Mutations in a minibinder against the DnaJ J domain

The binder covered a mostly helical surface on the J domain of the chaperone DnaJ from Lactobacillus delbrueckii subsp. bulgaricus. This surface combined basic side chains, a small alanine, tyrosines, an asparagine and a glutamate with an adjoining loop bearing histidine, aspartate and leucine.

Target sequence: DYYDVLGVSRDASDAEISKAYRKLAKKYHPDLNHEAGAEEKYKEVNEAYEVLHDPQKRQQYDQFG

Starting binder sequence: SRELLKEAKKILKDYMRFLLEEDPSAEERERVAKRDKRKIRRLAREYSGKGSEEARRYFTLLARDVDLVKDLADEGDKEALRKFLRN

A model of the two together, with the target as the first chain:
Amino acid sequence: DYYDVLGVSRDASDAEISKAYRKLAKKYHPDLNHEAGAEEKYKEVNEAYEVLHDPQKRQQYDQFG
Amino acid sequence: SRELLKEAKKILKDYMRFLLEEDPSAEERERVAKRDKRKIRRLAREYSGKGSEEARRYFTLLARDVDLVKDLADEGDKEALRKFLRN
């Protein structure tokens, strides 16, 4: 669930989604974090944000996902 | 093509140097970040004509990196900025 990936509620505002994304992207960025598994988390975080920050994609995700 | 990808990366690196060397105000950090993201997005549009979904993704992530390094500067984390710049 993309909301779980970002650690926000399903009712999260756009601002809350952006803030959660930026915190996680910084935490797992491959230039800053070389731990095993960080790159996969970074991909998951970016995938979740791609959907949830776009109003149309978010609406479709909430309907079908 | 590859020149546009290098140009986009240079924009990010120049922004990081600006953040480290000029110690700009919060307002200037935001203003320059918006300008640089706009430049990166323009380069992405120029690139898109060939096999380019992966390239568009790369440009998108570079534009997001501008926001990330701005956040590091806003937090005063210059060590993270220097680490980022060296990679």
């Amino acid at each position: 669930d993309y909301y779980d990936v970002l650690g926000v509620s399903r009712d999260a505002s756009d601002a809350e989604i952006s803030k959660a994304y930026r915190k996680l992207a910084k935490k797992y960025h491959p230039d800053l974090n070389h731990e095993a598994g960080a790159e996969e988390k970074y991909k998951e975080v970016n995938e979740a944000y791609e959907v949830l920050h776009d109003p149309q994609k978010r609406q479709q995700y909430d309907q079908f996902g | 093509s590859r020149e546009l990808l290098k140009e986009a990366k240079k924009i990010l690196k120049d922004y990081m140097r600006f953040l480290l060397e000029e110690d700009p105000s919060a307002e200037e950090r935001e203003r320059v970040a918006k300008r640089d993201k706009r430049k990166i997005r323009r380069l992405a549009r120029e690139y898109s004509g060939k096999g380019s979904e992966e390239a568009r993704r790369y440009f998108t992530l570079l534009a997001r990196d501008v926001d990330l390094v701005k956040d590091l500067a806003d937090e005063g984390d210059k060590e993270a900025l220097r680490k980022f710049l060296r990679n």

The 87-residue minibinder met the target mainly through helix 3, while helix 4 and the chain end lay against target His29, Asp31 and Leu32. All structures and effects came from structure prediction, and none was confirmed by experiment. Each step made one mutation in the running best and was compared with it.

The first step, R64N, replaced a helix 3 arginine that lay against target Tyr21 and Tyr49, hydrogen-bonded to Asn46 and formed a salt bridge with Glu50. It was predicted to weaken binding and was dropped. The variant could not be placed reliably, but a short, neutral asparagine probably could not span that site.

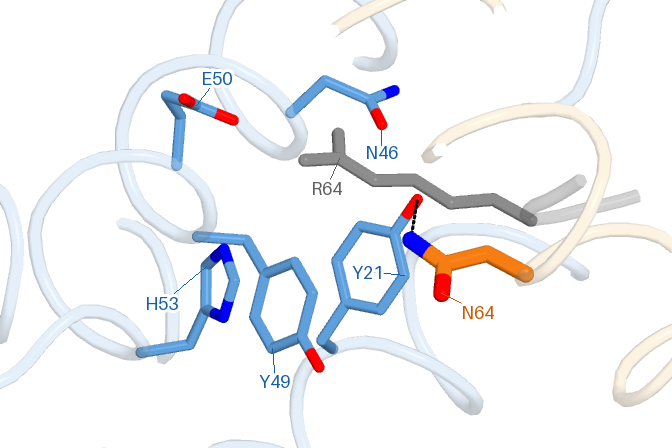
R64N is shown with the old side chain in gray, the new one in orange, and target Tyr21, Asn46, Tyr49 and Glu50 in blue. In every panel, a dashed line is a polar contact in that particular model; only those that persist from model to model count as bonds in the text.

Further along helix 3, L72Y put an aromatic ring in place of a leucine resting on target Lys26. The calculation disfavored it, and leucine stayed. No dependable binding geometry emerged, though the rigid ring may have been awkward to fit beside the lysine.

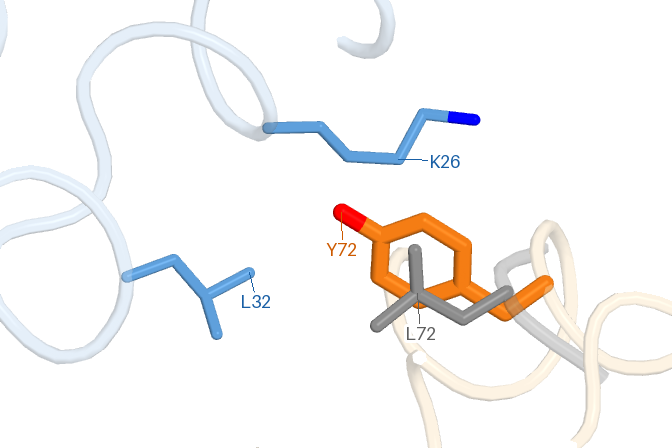
L72Y is shown with target Lys26 and Leu32.

L68G removed the helix 3 side chain that touched target Ala25, Lys26 and His29. This was expected to hurt greatly and was discarded. The resulting complex was uncertain, but glycine would be likely both to leave a gap and to destabilize the helix.

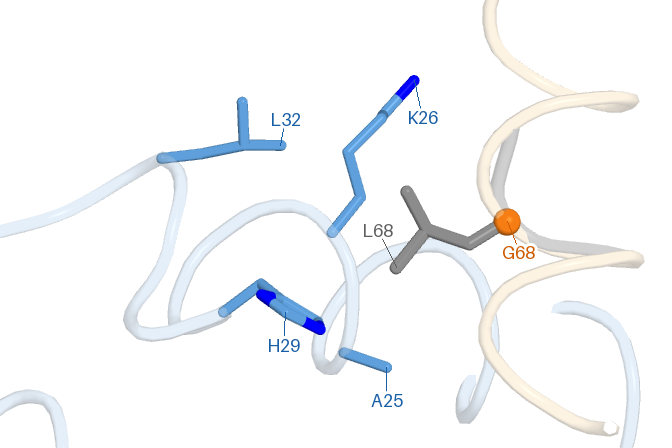
L68G is overlaid on the earlier design's pose, near target Ala25, Lys26 and His29.

L68F enlarged the same leucine over target Ala25, Lys26 and His29. It was strongly disfavored by the calculation and was not kept. With no trustworthy arrangement to inspect, crowding by the phenyl ring remained only a plausible cause.

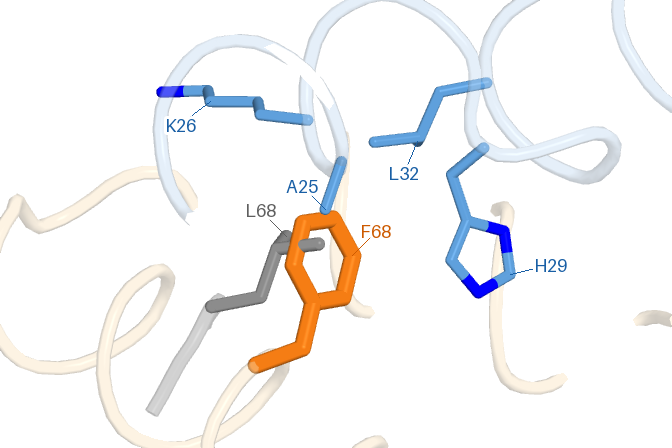
L68F is shown with target Ala25, Lys26 and His29.

L68I exchanged that leucine, again on target Ala25, Lys26 and His29, for its isomer. The mutation was predicted to strengthen binding and entered the running best. Ile68 touched Ala25 and Lys26 but no longer His29, suggesting that the gain came from the shape of a side chain branched closer to the backbone.

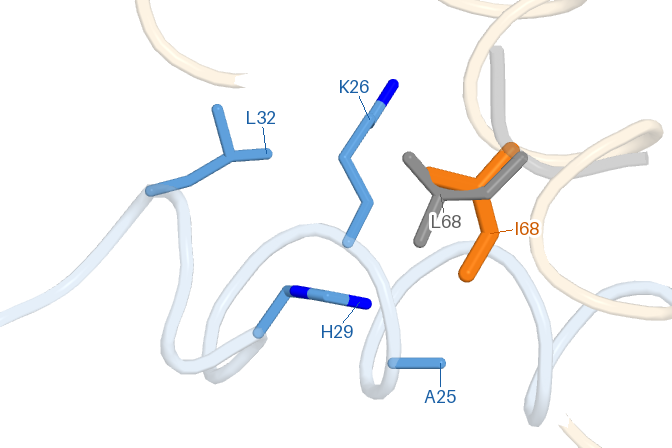
L68I is shown with target Ala25, Lys26 and His29.

L61K introduced a positive charge where a helix 3 leucine leaned on target Asn46. Predicted binding weakened sharply, so leucine was retained. The variant had no well-defined placement; one possible reason was that a long, charged side chain fitted poorly where a compact, nonpolar one had been.

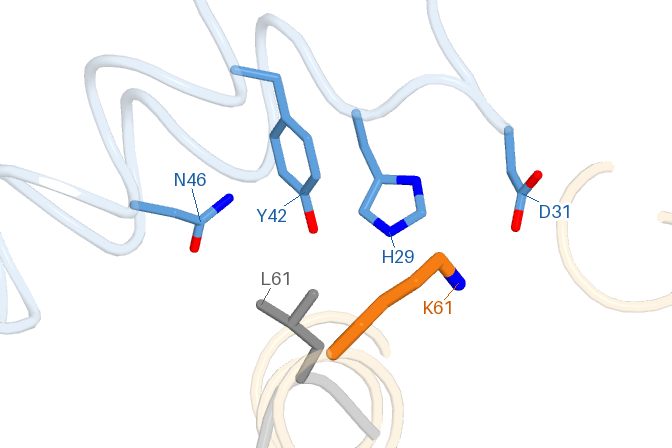
L61K is shown with target His29, Asp31, Tyr42 and Asn46.

L72M replaced the leucine on target Lys26 with an unbranched methionine. The calculation favored this mutation, and it was carried forward. Met72 still lay against Lys26, while binder Asp77 gained a salt bridge to that lysine and binder Asp71 settled against target Arg22. The flexible side chain may have let its neighbors approach these basic residues more closely.

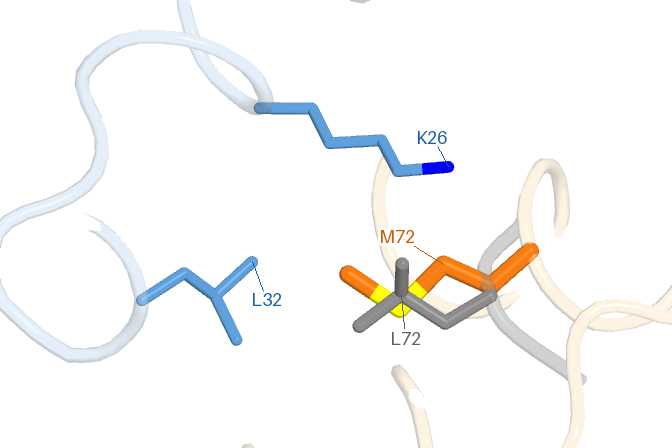
L72M is shown with target Lys26 and Leu32.

L61M made the same exchange at the leucine touching target Asn46. It was expected to hurt and was set aside. Met61 also touched Asn46, so the contacts did not explain the loss.

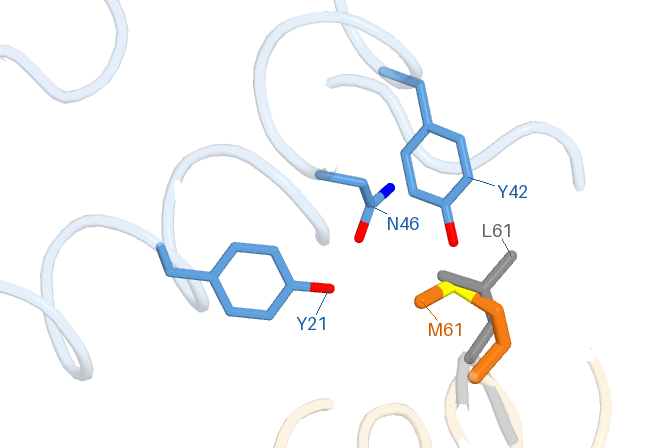
L61M is shown with target Tyr21, Tyr42 and Asn46.

M72S substituted a small, polar serine for the methionine lying along target Lys26. Predicted binding was essentially unchanged, and the running best kept methionine. Ser72 formed a hydrogen bond to Lys26, which may have offset the lost nonpolar contact.

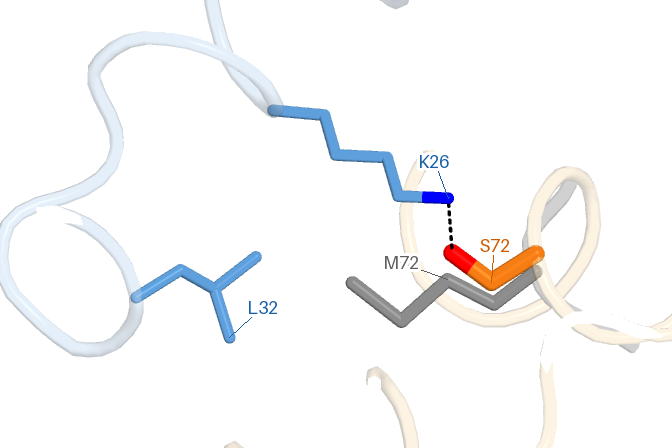
M72S is shown with target Lys26 and Leu32.

In helix 4, F84M replaced a phenylalanine that sat against His29 and Leu32 of the target loop. This step was expected to help and gave the new running best. Met84 preserved those contacts and also reached Asp31, perhaps because a flexible chain followed the contour of the loop better than a flat ring.

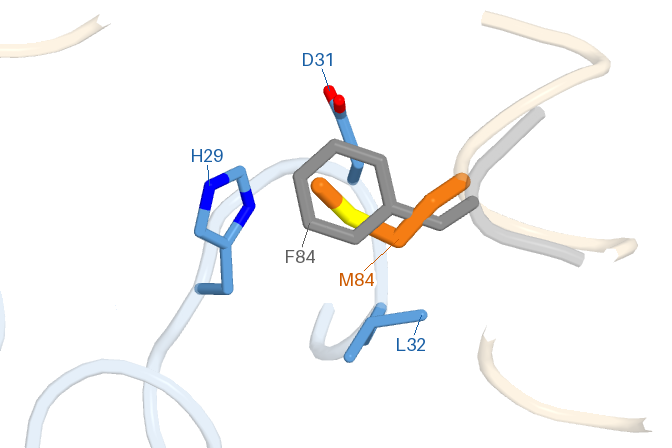
F84M is shown with target His29, Asp31 and Leu32.

M72Q swapped the methionine on target Lys26 for a polar residue of similar length. It was disfavored by the calculation and dropped. Gln72 still touched Lys26, and binder Ala80 met target Leu32, but binder Met84 lost contact with target Asp31. The cost may therefore have come from a shift against the loop, since polarity alone had been tolerated with serine.

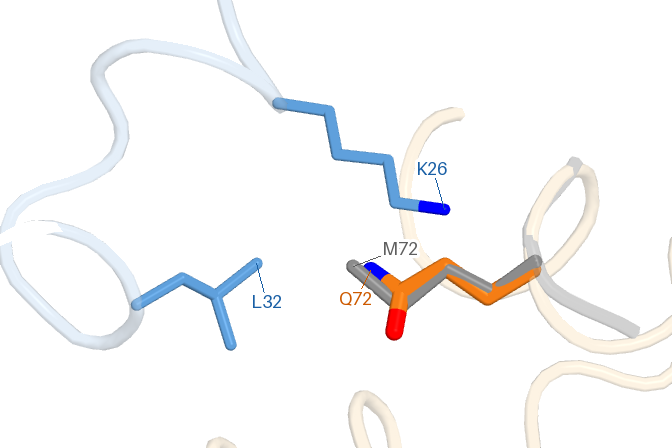
M72Q is shown with target Lys26 and Leu32.

D71E lengthened the helix 3 aspartate that rested against target Arg22 and formed a salt bridge with it. The mutation was predicted to weaken binding, and aspartate remained. Glu71 made the same interactions, leaving no evident cause, although a longer side chain may have cost more to hold in place.

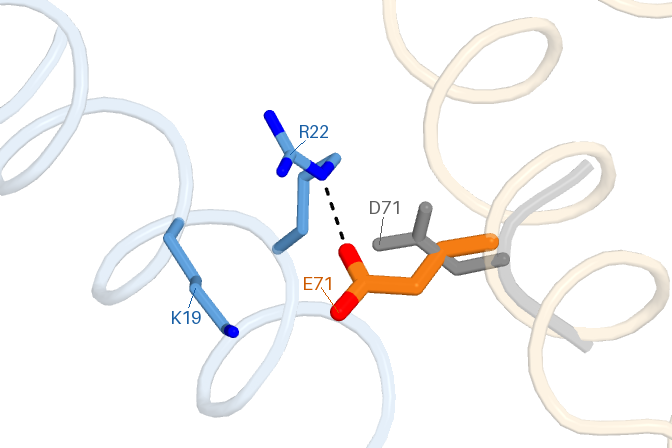
D71E is shown with target Lys19 and Arg22.

R64K conserved the charge of the arginine that engaged target Tyr21, Asn46, Tyr49 and Glu50. The calculation strongly disfavored it, and it was not adopted. Lys64 stayed against the tyrosines but lost the hydrogen bond to Asn46 and the salt bridge with Glu50. Positive charge alone apparently could not replace the reach and hydrogen-bonding geometry of the guanidinium group.

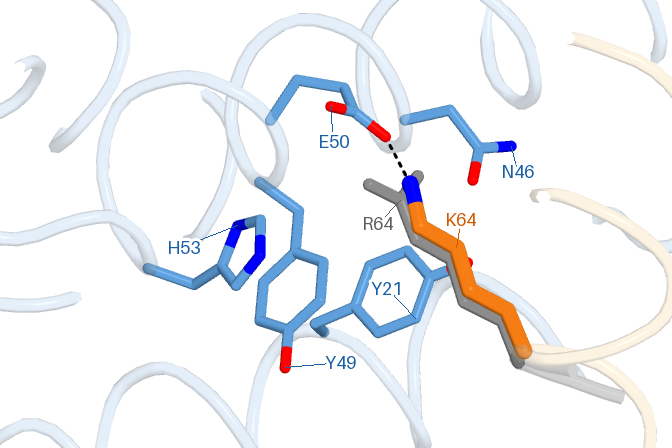
R64K is shown with target Tyr21, Asn46, Tyr49 and Glu50.

L61W placed tryptophan at the site of the leucine on target Asn46. It was expected to hurt considerably and was discarded. Trp61 touched target Tyr42, Lys43 and Asn46, and new hydrogen bonds joined binder Arg64 to the Asn46 backbone and binder Asp65 to Tyr42. These added contacts did not account for the result; accommodating the bulky ring may have strained the overall fit.

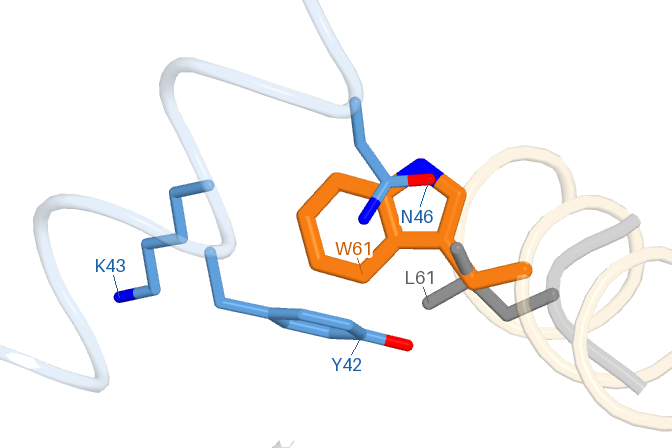
L61W is shown with target Tyr42, Lys43 and Asn46.

R64S shortened the arginine spanning target Tyr21, Asn46, Tyr49 and Glu50 to serine. Binding was predicted to weaken greatly, so arginine stayed. Ser64 touched Tyr21 and hydrogen-bonded to it, but seemed too short to reach the rest of the site.

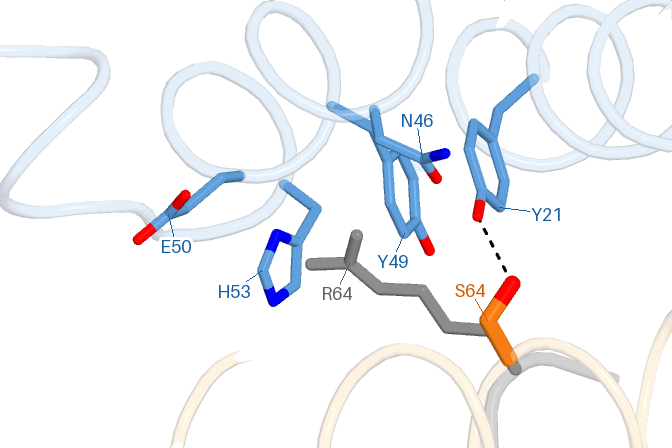
R64S is shown with target Tyr21, Asn46, Tyr49 and Glu50.

I68L restored the starting residue in place of the isoleucine on target Ala25 and Lys26. The calculation disfavored the reversal, and isoleucine was kept. Leu68 now touched target Arg22 and Ala25 and missed Lys26, supporting the inference that branching mattered at this position.

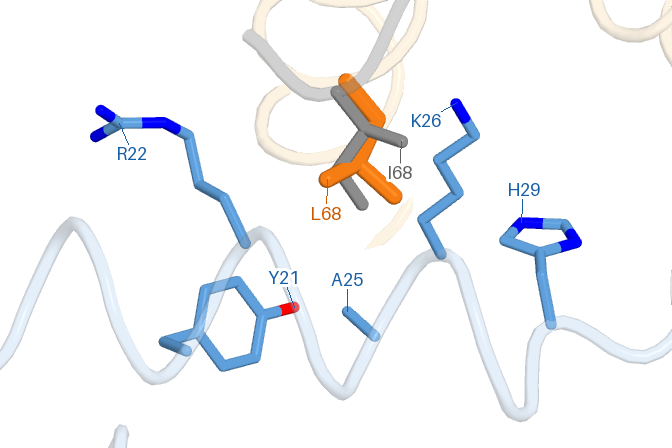
I68L is shown with target Arg22, Ala25, Lys26 and His29.

I68E put an acidic residue in place of the same isoleucine, over target Ala25 and Lys26. A large weakening of binding was predicted, and the running best stood. The binder's position was unresolved, but the cost of partly burying a carboxylate probably outweighed any attraction to the nearby basic residues.

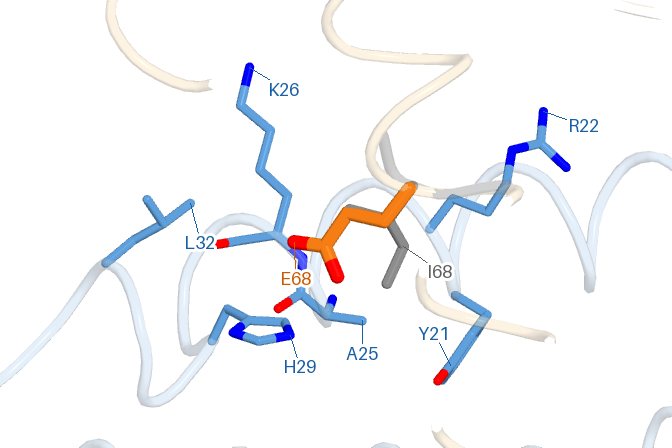
I68E is overlaid on the earlier design's pose, near target Arg22, Ala25, Lys26 and His29.

R64N was then made in the design carrying Ile68, Met72 and Met84, whose arginine still engaged target Tyr21, Asn46, Tyr49 and Glu50. It was expected to hurt here too and was dropped. Asn64 touched and hydrogen-bonded only to Tyr21, and binder Glu53 now lay close to target Glu50. Losing the arginine thus appeared to trade a salt bridge for repulsion between acidic groups.

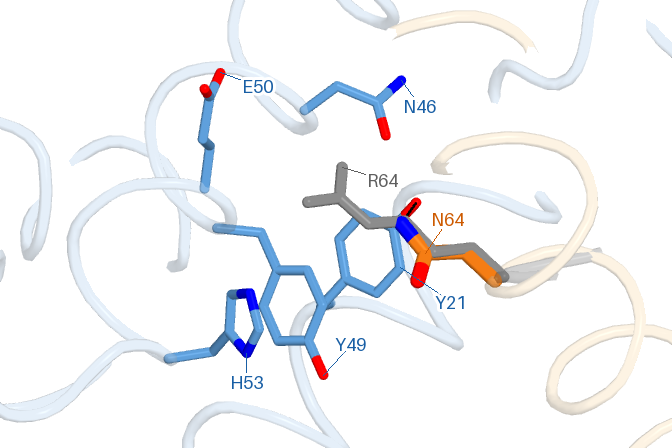
R64N is shown with target Tyr21, Asn46, Tyr49 and Glu50.

The best design overall combined L68I, L72M and F84M. It was predicted to bind far more strongly than the starting design, and its interface was modelled with confidence.

Final binder sequence: SRELLKEAKKILKDYMRFLLEEDPSAEERERVAKRDKRKIRRLAREYSGKGSEEARRYFTLLARDVDIVKDMADEGDKEALRKMLRN

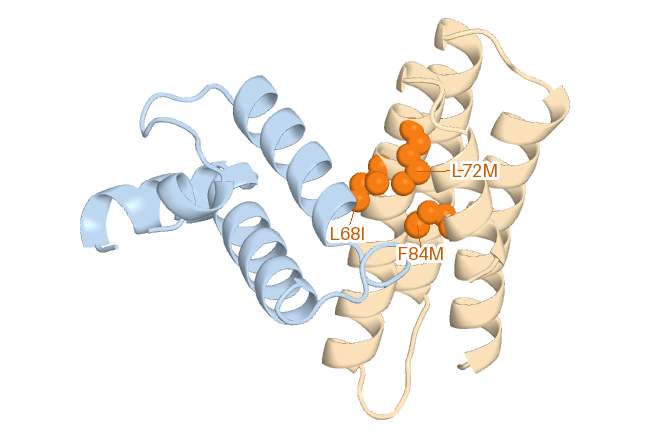
The whole final complex is shown with the target in pale blue, the binder in pale orange, and the side chains changed by L68I, L72M and F84M as orange spheres.

Against this target, the predictions favored a helix presenting Arg64 to target Tyr21, Asn46, Tyr49 and Glu50, flanked by medium-sized, branched, nonpolar residues: Leu61 on target Asn46 and Ile68 on target Ala25 and Lys26. Methionine was preferred to phenylalanine at binder position 84, against the target loop, and methionine or serine served about equally at position 72. Acidic binder residues met the basic patch, with Asp71 preferred to glutamate at target Arg22. Binder Glu75 and Asp77 paired with target Lys26, and binder Asp65 hydrogen-bonded to target His29, although these were never varied. The predictions disfavored every tested replacement of Arg64, even lysine, along with aromatic rings at positions 61, 68 and 72, lysine or methionine at 61, glycine or glutamate at 68, and glutamine at 72. Side-chain shape appeared to matter more than simply adding contacts.